# An antibody Fv at the surface of ribosomal protein bS6

The starting design is a 220-residue antibody Fv that sits against the β-strands of bS6, a protein of the bacterial small ribosomal subunit.

Starting design: VH: DVQLQESGPSLVKPSQTLSLTCSVTGDSISKKRWSWIRKFPGNRLEYMGFVDAWGLTFYNPSLKSRISITRDTSKNQYYLDLNSVTTEDTATYYCANNSLKYWGQGTLVTVSA VL: DIVLTQSPATLSVTPGNSVSLSCRASQSVNKNLHWYQQKSHESPRLLIKYASESISGIPSRFSGSGSGTDFTLSINSVETEDFGMYFCQQDYSTLPTFGGGTKLEIK

Target: MRNYEIMFIVRPTLGEDEVKKVVKDFSDIITKNGGKVTKEENMGQRELAYEIKDFKSGYYFVFEVEAKDNKAIKEFDRLALINNDIVRHLITKVEE

Predicted complex (target, then binder):
Amino acid sequence: MRNYEIMFIVRPTLGEDEVKKVVKDFSDIITKNGGKVTKEENMGQRELAYEIKDFKSGYYFVFEVEAKDNKAIKEFDRLALINNDIVRHLITKVEE
Amino acid sequence: DVQLQESGPSLVKPSQTLSLTCSVTGDSISKKRWSWIRKFPGNRLEYMGFVDAWGLTFYNPSLKSRISITRDTSKNQYYLDLNSVTTEDTATYYCANNSLKYWGQGTLVTVSA
Amino acid sequence: DIVLTQSPATLSVTPGNSVSLSCRASQSVNKNLHWYQQKSHESPRLLIKYASESISGIPSRFSGSGSGTDFTLSINSVETEDFGMYFCQQDYSTLPTFGGGTKLEIK
């Protein structure tokens, strides 16, 4: 089994229900691709150290993910790169 | 293997700032979350906060605005500053990795006039 | 904050006997509950992660069970090196919290 940490920021202009849907959609991407979201952290709205995609803040979330391979995190990465609601993300293998 | 080591003064006067350094070897601090924890006399453990891969922080609300956690990725070190200390801040301070599997040896800091 | 209540506070045992240590959470932490041993003048040592998962290098006499709010650390055939403090820790919430500890001492 492999363990991953996925940090991501949702753009600040979304309403509460829209943010929840984005987070759920990306959680579903993990589960549909053979992963398990073992923990979801809502870190709140944060000011960014510098402007990203014309945003100076965003809603910060972290997933902890367990999976047998990298299929789920690769699909997360692919979809996050093209989603206009995702300001930034980072996927780290947390292993051992 | 990851190794962590705390360093800093063992005695701090009330109202001053407690400042500690965690030196990390065997892993880069730039891509992960890193923690500070303290243990009071009487064996009570308290999680203090972390700094993450983006340099963003999380702080225990009980420490409010007194705590600051920073890092220097070029030195592979991260830091704890605790402002306006009182004798109630006397504790053994630990740095640790995100999963709290790897801990430093701990450093006793006494707050006394 | 999620409060972890450990019982008993002190457990006296003769080496060779088996014991169970309890940790109860004030709300569900699913399986995000971890067990640590801390001996005098040492750092905490991770024994069990995610309620029941073993850690490389930890003797097999240590085992964990439970989910949600009620968790148990079991030590089969206690050895003299096992005496010390035992803590549970949850990281289900963003703020990790620790139990108050159980002292395991020789009877």
């Amino acid at each position: 089994m492999r363990n991953y940490e996925i940090m991501f920021i949702v753009r600040p202009t979304l309403g509460e229900d829209e943010v929840k849907k984005v987070v759920k959609d990306f959680s579903d991407i993990i589960t549909k691709n053979g992963g398990k979201v073992t923990k979801e952290e809502n870190m709140g709205q944060r000011e960014l150290a510098y402007e990203i995609k014309d945003f100076k803040s965003g809603y910060y979330f972290v997933f902890e993910v367990e999976a047998k391979d990298n299929k789920a995190i690769k699909e997360f990465d692919r979809l996050a790169l093209i989603n206009n609601d995702i300001v930034r993300h980072l996927i780290t293998k947390v292993e051992e | 293997d990851v190794q962590l080591q705390e360093s800093g003064p063992s005695l701090v006067k009330p109202s001053q700032t407690l400042s500690l350094t965690c030196s990390v070897t065997g892993d880069s601090i730039s891509k992960k979350r890193w923690s500070w924890i303290r243990k009071f006399p009487g064996n009570r453990l308290e999680y203090m906060g972390f700094v993450d891969a983006w340099g963003l922080t999380f702080y225990n609300p009980s420490l409010k605005s007194r705590i600051s956690i920073t890092r220097d990725t070029s030195k592979n070190q991260y830091y704890l500053d605790l402002n306006s200390v009182t004798t109630e801040d006397t504790a053994t301070y630990y740095c640790a990795n995100n999963s709290l599997k790897y801990w430093g040896q701990g450093t006793l800091v006494t707050v006394s006039a | 904050d999620i409060v972890l209540t450990q019982s008993p506070a002190t457990l006296s045992v003769t080496p060779g006997n088996s014991v169970s240590l309890s940790c109860r959470a004030s709300q569900s932490v699913n399986k995000n509950l971890h067990w640590y041993q801390q001996k005098s003048h040492e750092s905490p040592r991770l024994l069990i992660k995610y309620a029941s998962e073993s850690i490389s290098g930890i003797p097999s006499r240590f085992s964990g069970s439970g989910s949600g709010t009620d968790f148990t650390l079991s030590i089969n055939s206690v050895e003299t090196e096992d005496f010390g403090m035992y803590f549970c820790q949850q990281d289900y919430s963003t703020l990790p919290t620790f139990g108050g500890g159980t002292k395991l001492e020789i009877k």

The structures and outcomes here are all computed predictions, untested by experiment. Binder residues carry H: or L: for the heavy or light chain, and target residues have no prefix. Numbering runs sequentially along each chain.

In CDR-H2, H:Trp54 lies against Met7, Phe8, Ile9, Tyr60, Arg88, His89 and Leu90. H:Asp52 hydrogen-bonds to Tyr60, and H:Phe50 rests on Met43. Elsewhere, H:Arg33 forms a salt bridge with Glu41, and L:Asp91 makes a backbone hydrogen bond to Lys39. Each round alters the working design, meaning the best so far, and is compared with it.

## The CDR-H2 loop

How does predicted affinity respond to changing H:Ala53 to Leu?

It falls sharply, so alanine stays. The alanine's methyl group rests against Met7, whereas the leucine variant cannot be placed reliably on the target. There may be too little room here for a larger, branched side chain.

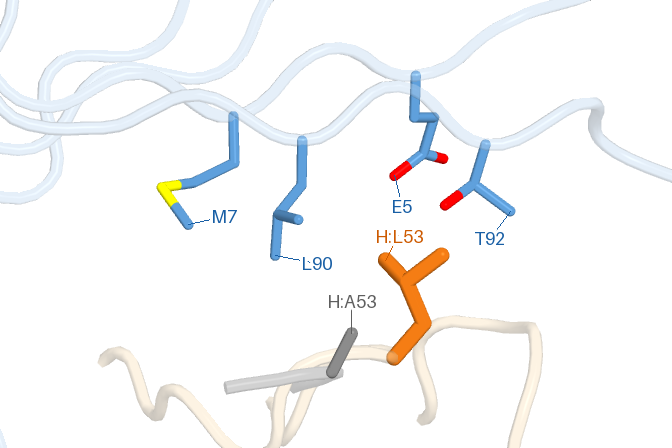
H:Ala53 to Leu beside Glu5, Met7, Leu90 and Thr92, with the old side chain gray, the new one orange and target residues blue. The close-ups each come from a single predicted structure, whose polar contacts are dashed; a bond that most other predictions lack is treated as absent in the text.

What happens to binding in the H:Trp54 to His variant?

It is predicted to drop steeply, and tryptophan is kept. The indole spans the patch from Met7 and Ile9 to Tyr60 and Leu90, but with histidine no dependable binding arrangement emerges. A smaller, more polar ring probably cannot cover this largely hydrophobic surface.

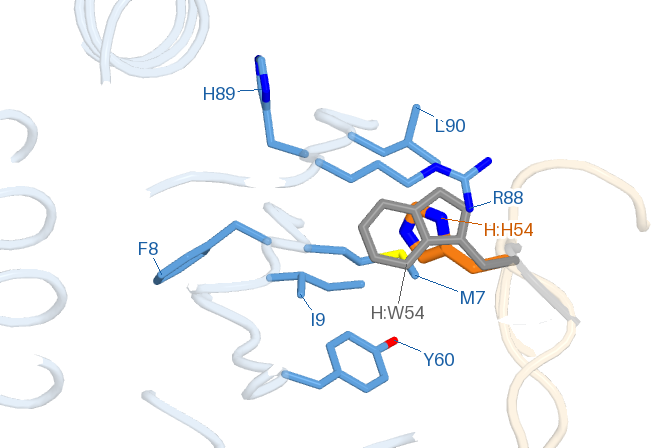
H:Trp54 to His, laid onto the earlier design's pose, among Met7, Phe8, Ile9, Tyr60, Arg88, His89 and Leu90.

Does changing H:Leu56 to Phe make the Fv a weaker binder?

No, it is predicted to be a much stronger one, and this becomes the working design. Leucine touches Tyr60, while phenylalanine also reaches Ile9 and Arg46. Its flat ring plausibly suits the neighboring tyrosine and arginine. Elsewhere, L:Thr94 gains a hydrogen bond to Glu41, both it and H:Phe58 ease off Met43, and H:Asn98 loses its hydrogen bond to Glu5.

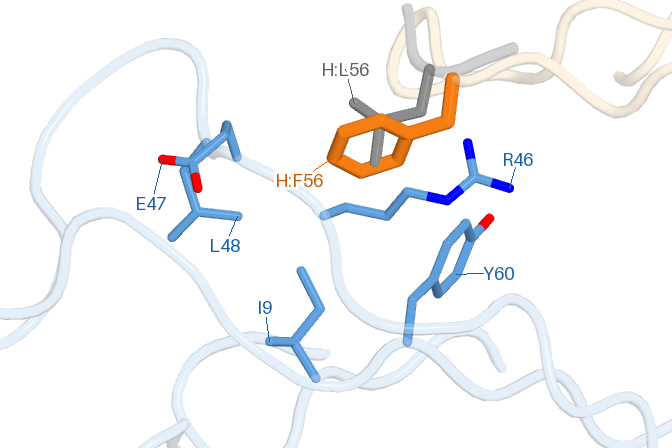
H:Leu56 to Phe beside Ile9, Arg46, Glu47, Leu48 and Tyr60.

## CDR-H1 and CDR-L3

What change in predicted affinity follows from H:Arg33 to Ile?

There is a large fall, and arginine remains. Although it lies near the similarly charged Lys39, arginine forms a salt bridge with Glu41. Isoleucine can supply neither the charge nor the reach, which may be why the variant finds no convincing position on the target.

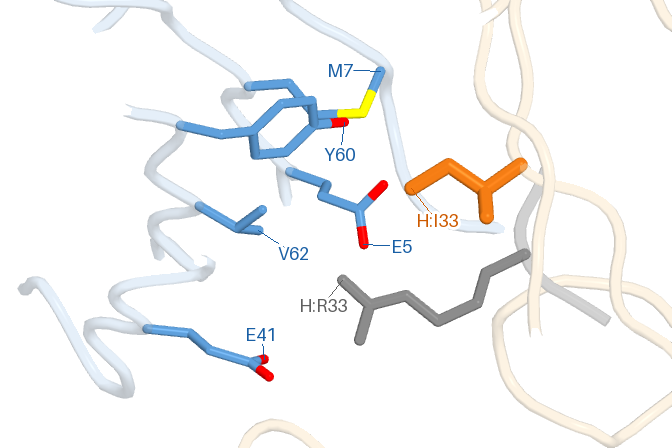
H:Arg33 to Ile with Glu5, Met7, Glu41, Tyr60 and Val62.

What becomes of binding when L:Tyr92 changes to Ala?

It is expected to stay about level, and the substitution is not adopted. Tyrosine only grazes Thr38 and Lys39, and alanine still brushes Lys39, so the ring seems to contribute little. The hydrogen bond from L:Thr94 to Glu41 disappears without an evident cost.

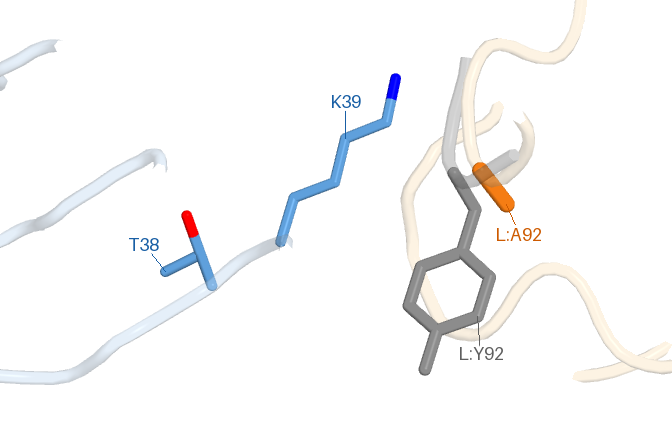
L:Tyr92 to Ala next to Thr38 and Lys39.

Is binding weaker after changing H:Lys32 to Arg?

No, predicted binding is essentially unchanged, and lysine stays. Its salt bridge with Glu95 gives way to faint contacts between arginine and Thr92 and Lys93, while L:Asp91 comes near the similarly charged Glu64. That bridge, close to the end of the target chain, may be worth little.

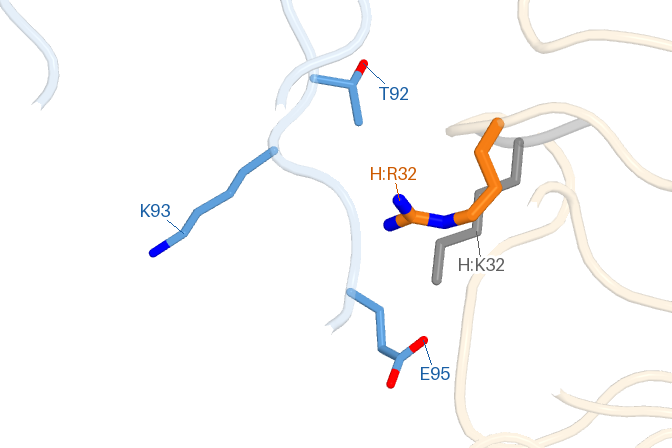
H:Lys32 to Arg near Thr92, Lys93 and Glu95.

## CDR-L1 and CDR-H2

How does changing L:Asn32 to Arg affect predicted affinity?

It rises, and arginine joins the working design. Asparagine hardly reaches Thr38 and Glu64. The longer arginine lies along Lys39 and forms a salt bridge with Glu64, gains that apparently outweigh having two positive charges close together.

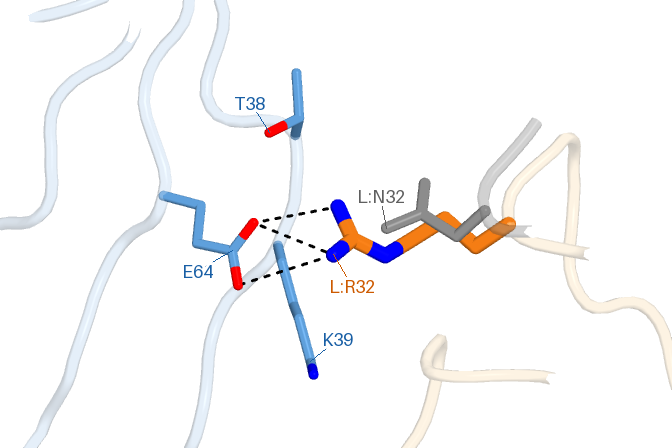
L:Asn32 to Arg beside Thr38, Lys39 and Glu64.

What happens to binding on changing L:Arg32 to Ala?

It is predicted to go down, so arginine is retained. Alanine keeps no lasting contact with the target, giving up both the Glu64 bridge and the packing against Lys39. This suggests that arginine contributes through its own contacts, beyond simply displacing asparagine.

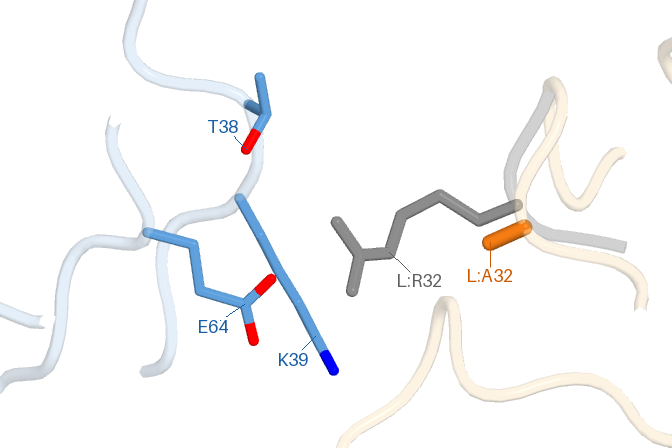
L:Arg32 to Ala beside Thr38, Lys39 and Glu64.

Do H:Thr57 to Ala, H:Phe58 to Leu and L:Arg32 to Tyr together make a weaker binder?

Yes, modelled binding is weaker, and none is kept. H:Ala57 preserves the backbone hydrogen bond to Arg46, and H:Leu58 settles against Met43, which phenylalanine only skims. L:Tyr32 still lies on Lys39 but trades the Glu64 salt bridge for hydrogen bonding to Thr38. H:Asp52 also loses its packing against Met7, and L:Thr94 its hydrogen bond to Glu41. Blaming the missing bridge would fit the previous round, though this one cannot separate the substitutions.

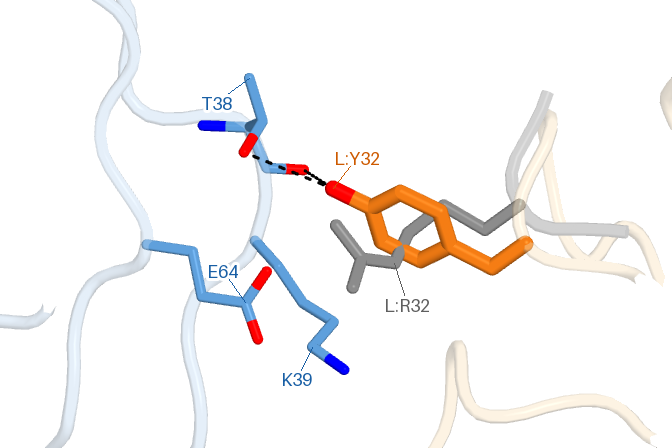
L:Arg32 to Tyr beside Thr38, Lys39 and Glu64.

How does predicted affinity change with H:Asp52 to Glu, H:Phe56 to Met and H:Thr57 to Ser combined?

It falls a long way, and the working design stands. H:Glu52 still touches Met7 and Tyr60 but lacks aspartate's hydrogen bond to Tyr60. H:Met56 keeps the contacts with Arg46 and Tyr60, while H:Ser57 loses the backbone hydrogen bond to Arg46. H:Trp54 also slips off Phe8. A new salt bridge from H:Arg33 to Glu5 and packing of L:Thr94 against Met43 do not compensate. The loop seems to need a precise fit, but no single substitution can be blamed.

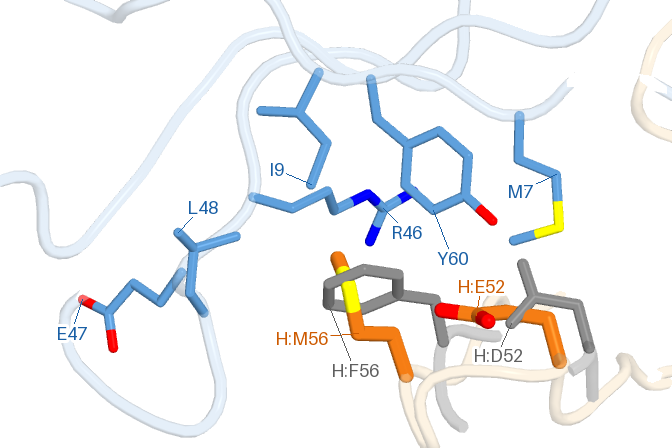
H:Phe56 to Met and H:Asp52 to Glu with Met7, Ile9, Arg46 and Tyr60.

## The light-chain loops and their heavy-chain neighbors

What does changing L:Asp91 to Ser do to binding?

Computed binding stays put, and aspartate remains. Either residue makes the backbone hydrogen bond to Lys39, which may explain why the swap matters so little. L:Arg32 gains a hydrogen bond to Thr38 with no clear benefit.

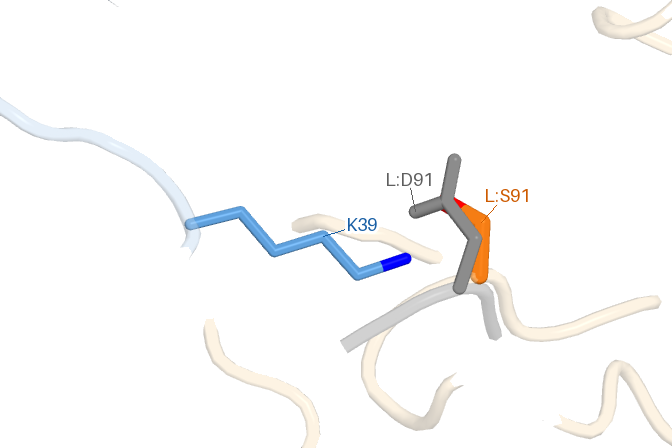
L:Asp91 to Ser next to Lys39.

Does changing L:Ser93 to Ala weaken the binder?

No, predicted binding is about the same, so serine stays. Serine makes only glancing contact with Lys39, whereas alanine forms a backbone hydrogen bond to it. Such a bond needs no particular side chain, and the hydroxyl appears dispensable.

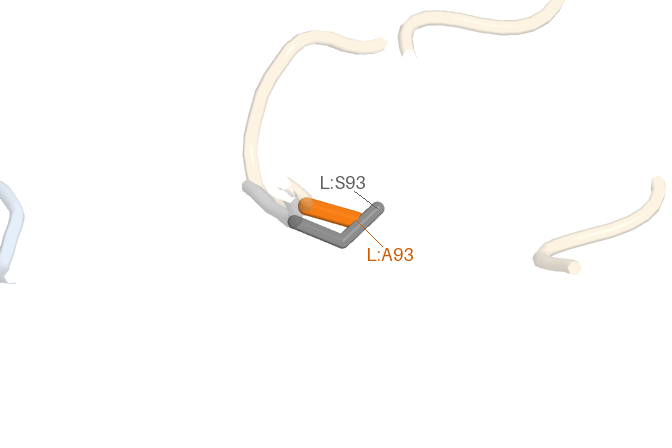
L:Ser93 to Ala, with no target residue close enough to draw.

Where does predicted affinity go with H:Trp54 to Thr, H:Thr57 to Tyr and L:Ser93 to His?

It drops heavily, and all three are discarded. In the working design these positions supply the broad tryptophan packing, the backbone bond to Arg46 and a light touch on Lys39. The variant's placement is too uncertain for its contacts to be read. Losing the indole is a plausible cause, given the result for H:Trp54 to His, but the other substitutions may contribute.

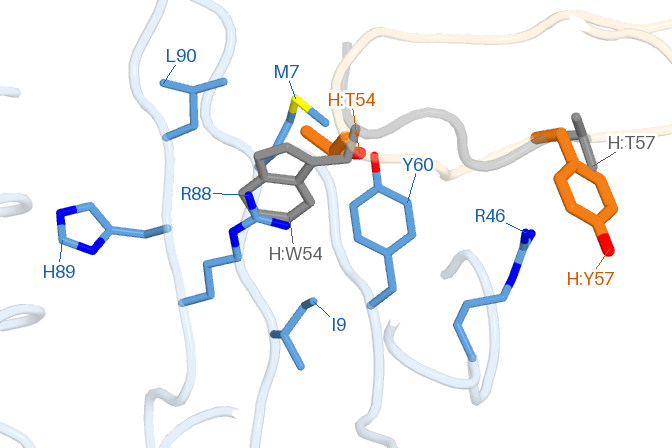
H:Trp54 to Thr and H:Thr57 to Tyr, laid onto the earlier design's pose, with Met7, Ile9, Arg46, Tyr60 and Leu90.

What happens to binding in the H:Phe56 to Pro variant?

It is expected to be far weaker, and phenylalanine is kept. Proline still contacts Arg46 and Tyr60, but H:Trp54 loses Phe8 and Tyr60, and L:Thr94 loses its hydrogen bond to Glu41. H:Asp52 also approaches the similarly charged Glu5. H:Lys31 newly meets Leu90 and H:Arg33 bridges to Glu5, without making up the loss. Besides removing the aromatic ring, proline constrains the backbone and probably distorts the loop.

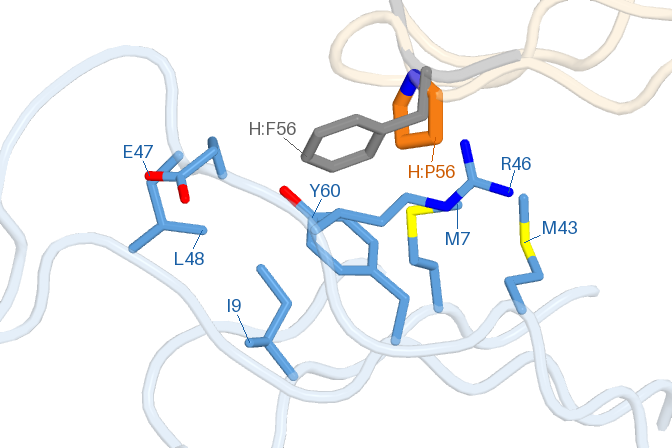
H:Phe56 to Pro among Met7, Ile9, Met43, Arg46 and Tyr60.

Do H:Phe58 to Gly, H:Asn98 to Lys and L:Lys31 to Asn leave the Fv a weaker binder?

No, it is predicted to be a stronger one, and all three are carried forward. H:Asn98 scarcely meets Glu5, whereas H:Lys98 forms salt bridges with both Glu5 and Glu64. H:Gly58 gives up a marginal contact with Met43, and neither L:Lys31 nor L:Asn31 engages the target consistently. The new bridges are the likeliest explanation, although the lysine is never tested alone.

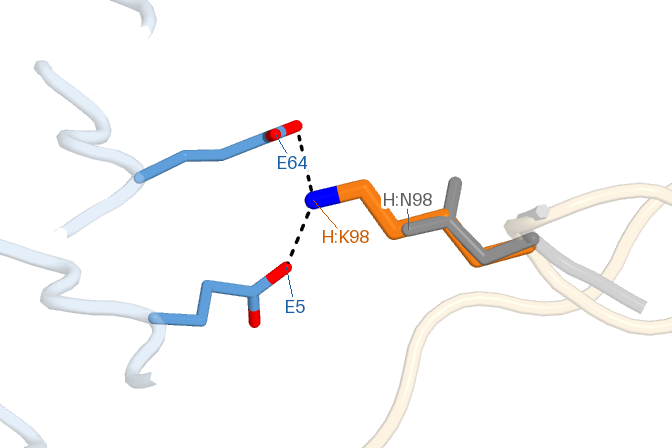
H:Asn98 to Lys with Glu5 and Glu64.

## The whole interface

The best design overall carries H:Leu56 to Phe, H:Phe58 to Gly, H:Asn98 to Lys, L:Lys31 to Asn and L:Asn32 to Arg. It is predicted to bind far better than the starting design, and its interface is modelled with confidence.

Final design: VH: DVQLQESGPSLVKPSQTLSLTCSVTGDSISKKRWSWIRKFPGNRLEYMGFVDAWGFTGYNPSLKSRISITRDTSKNQYYLDLNSVTTEDTATYYCANKSLKYWGQGTLVTVSA VL: DIVLTQSPATLSVTPGNSVSLSCRASQSVNNRLHWYQQKSHESPRLLIKYASESISGIPSRFSGSGSGTDFTLSINSVETEDFGMYFCQQDYSTLPTFGGGTKLEIK

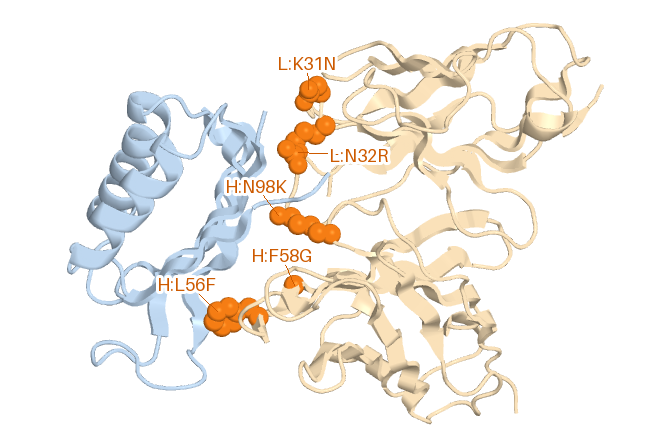
The final complex, with the target pale blue, the binder pale orange and the side chains that differ from the start as orange spheres.

The predictions favor a closely fitted CDR-H2, with H:Trp54 across the patch around Met7 and Leu90, and aromatic H:Phe56 against Arg46 and Tyr60. They also favor keeping H:Ala53 small. The hydrogen bonds from H:Asp52 to Tyr60 and from the H:Thr57 backbone to Arg46 look worth preserving, though that evidence comes from combined substitutions.

Around this core, they favor long, positively charged side chains that reach the target's glutamates: H:Arg33 for Glu41, L:Arg32 for Glu64 and probably H:Lys98 for Glu5 and Glu64. The single substitutions tried at H:Lys32, L:Asp91, L:Tyr92 and L:Ser93 make little difference. The changes to avoid, on these predictions, are extra bulk at H:Ala53, a smaller residue at H:Trp54, proline at H:Phe56, and uncharged replacements for H:Arg33 or L:Arg32.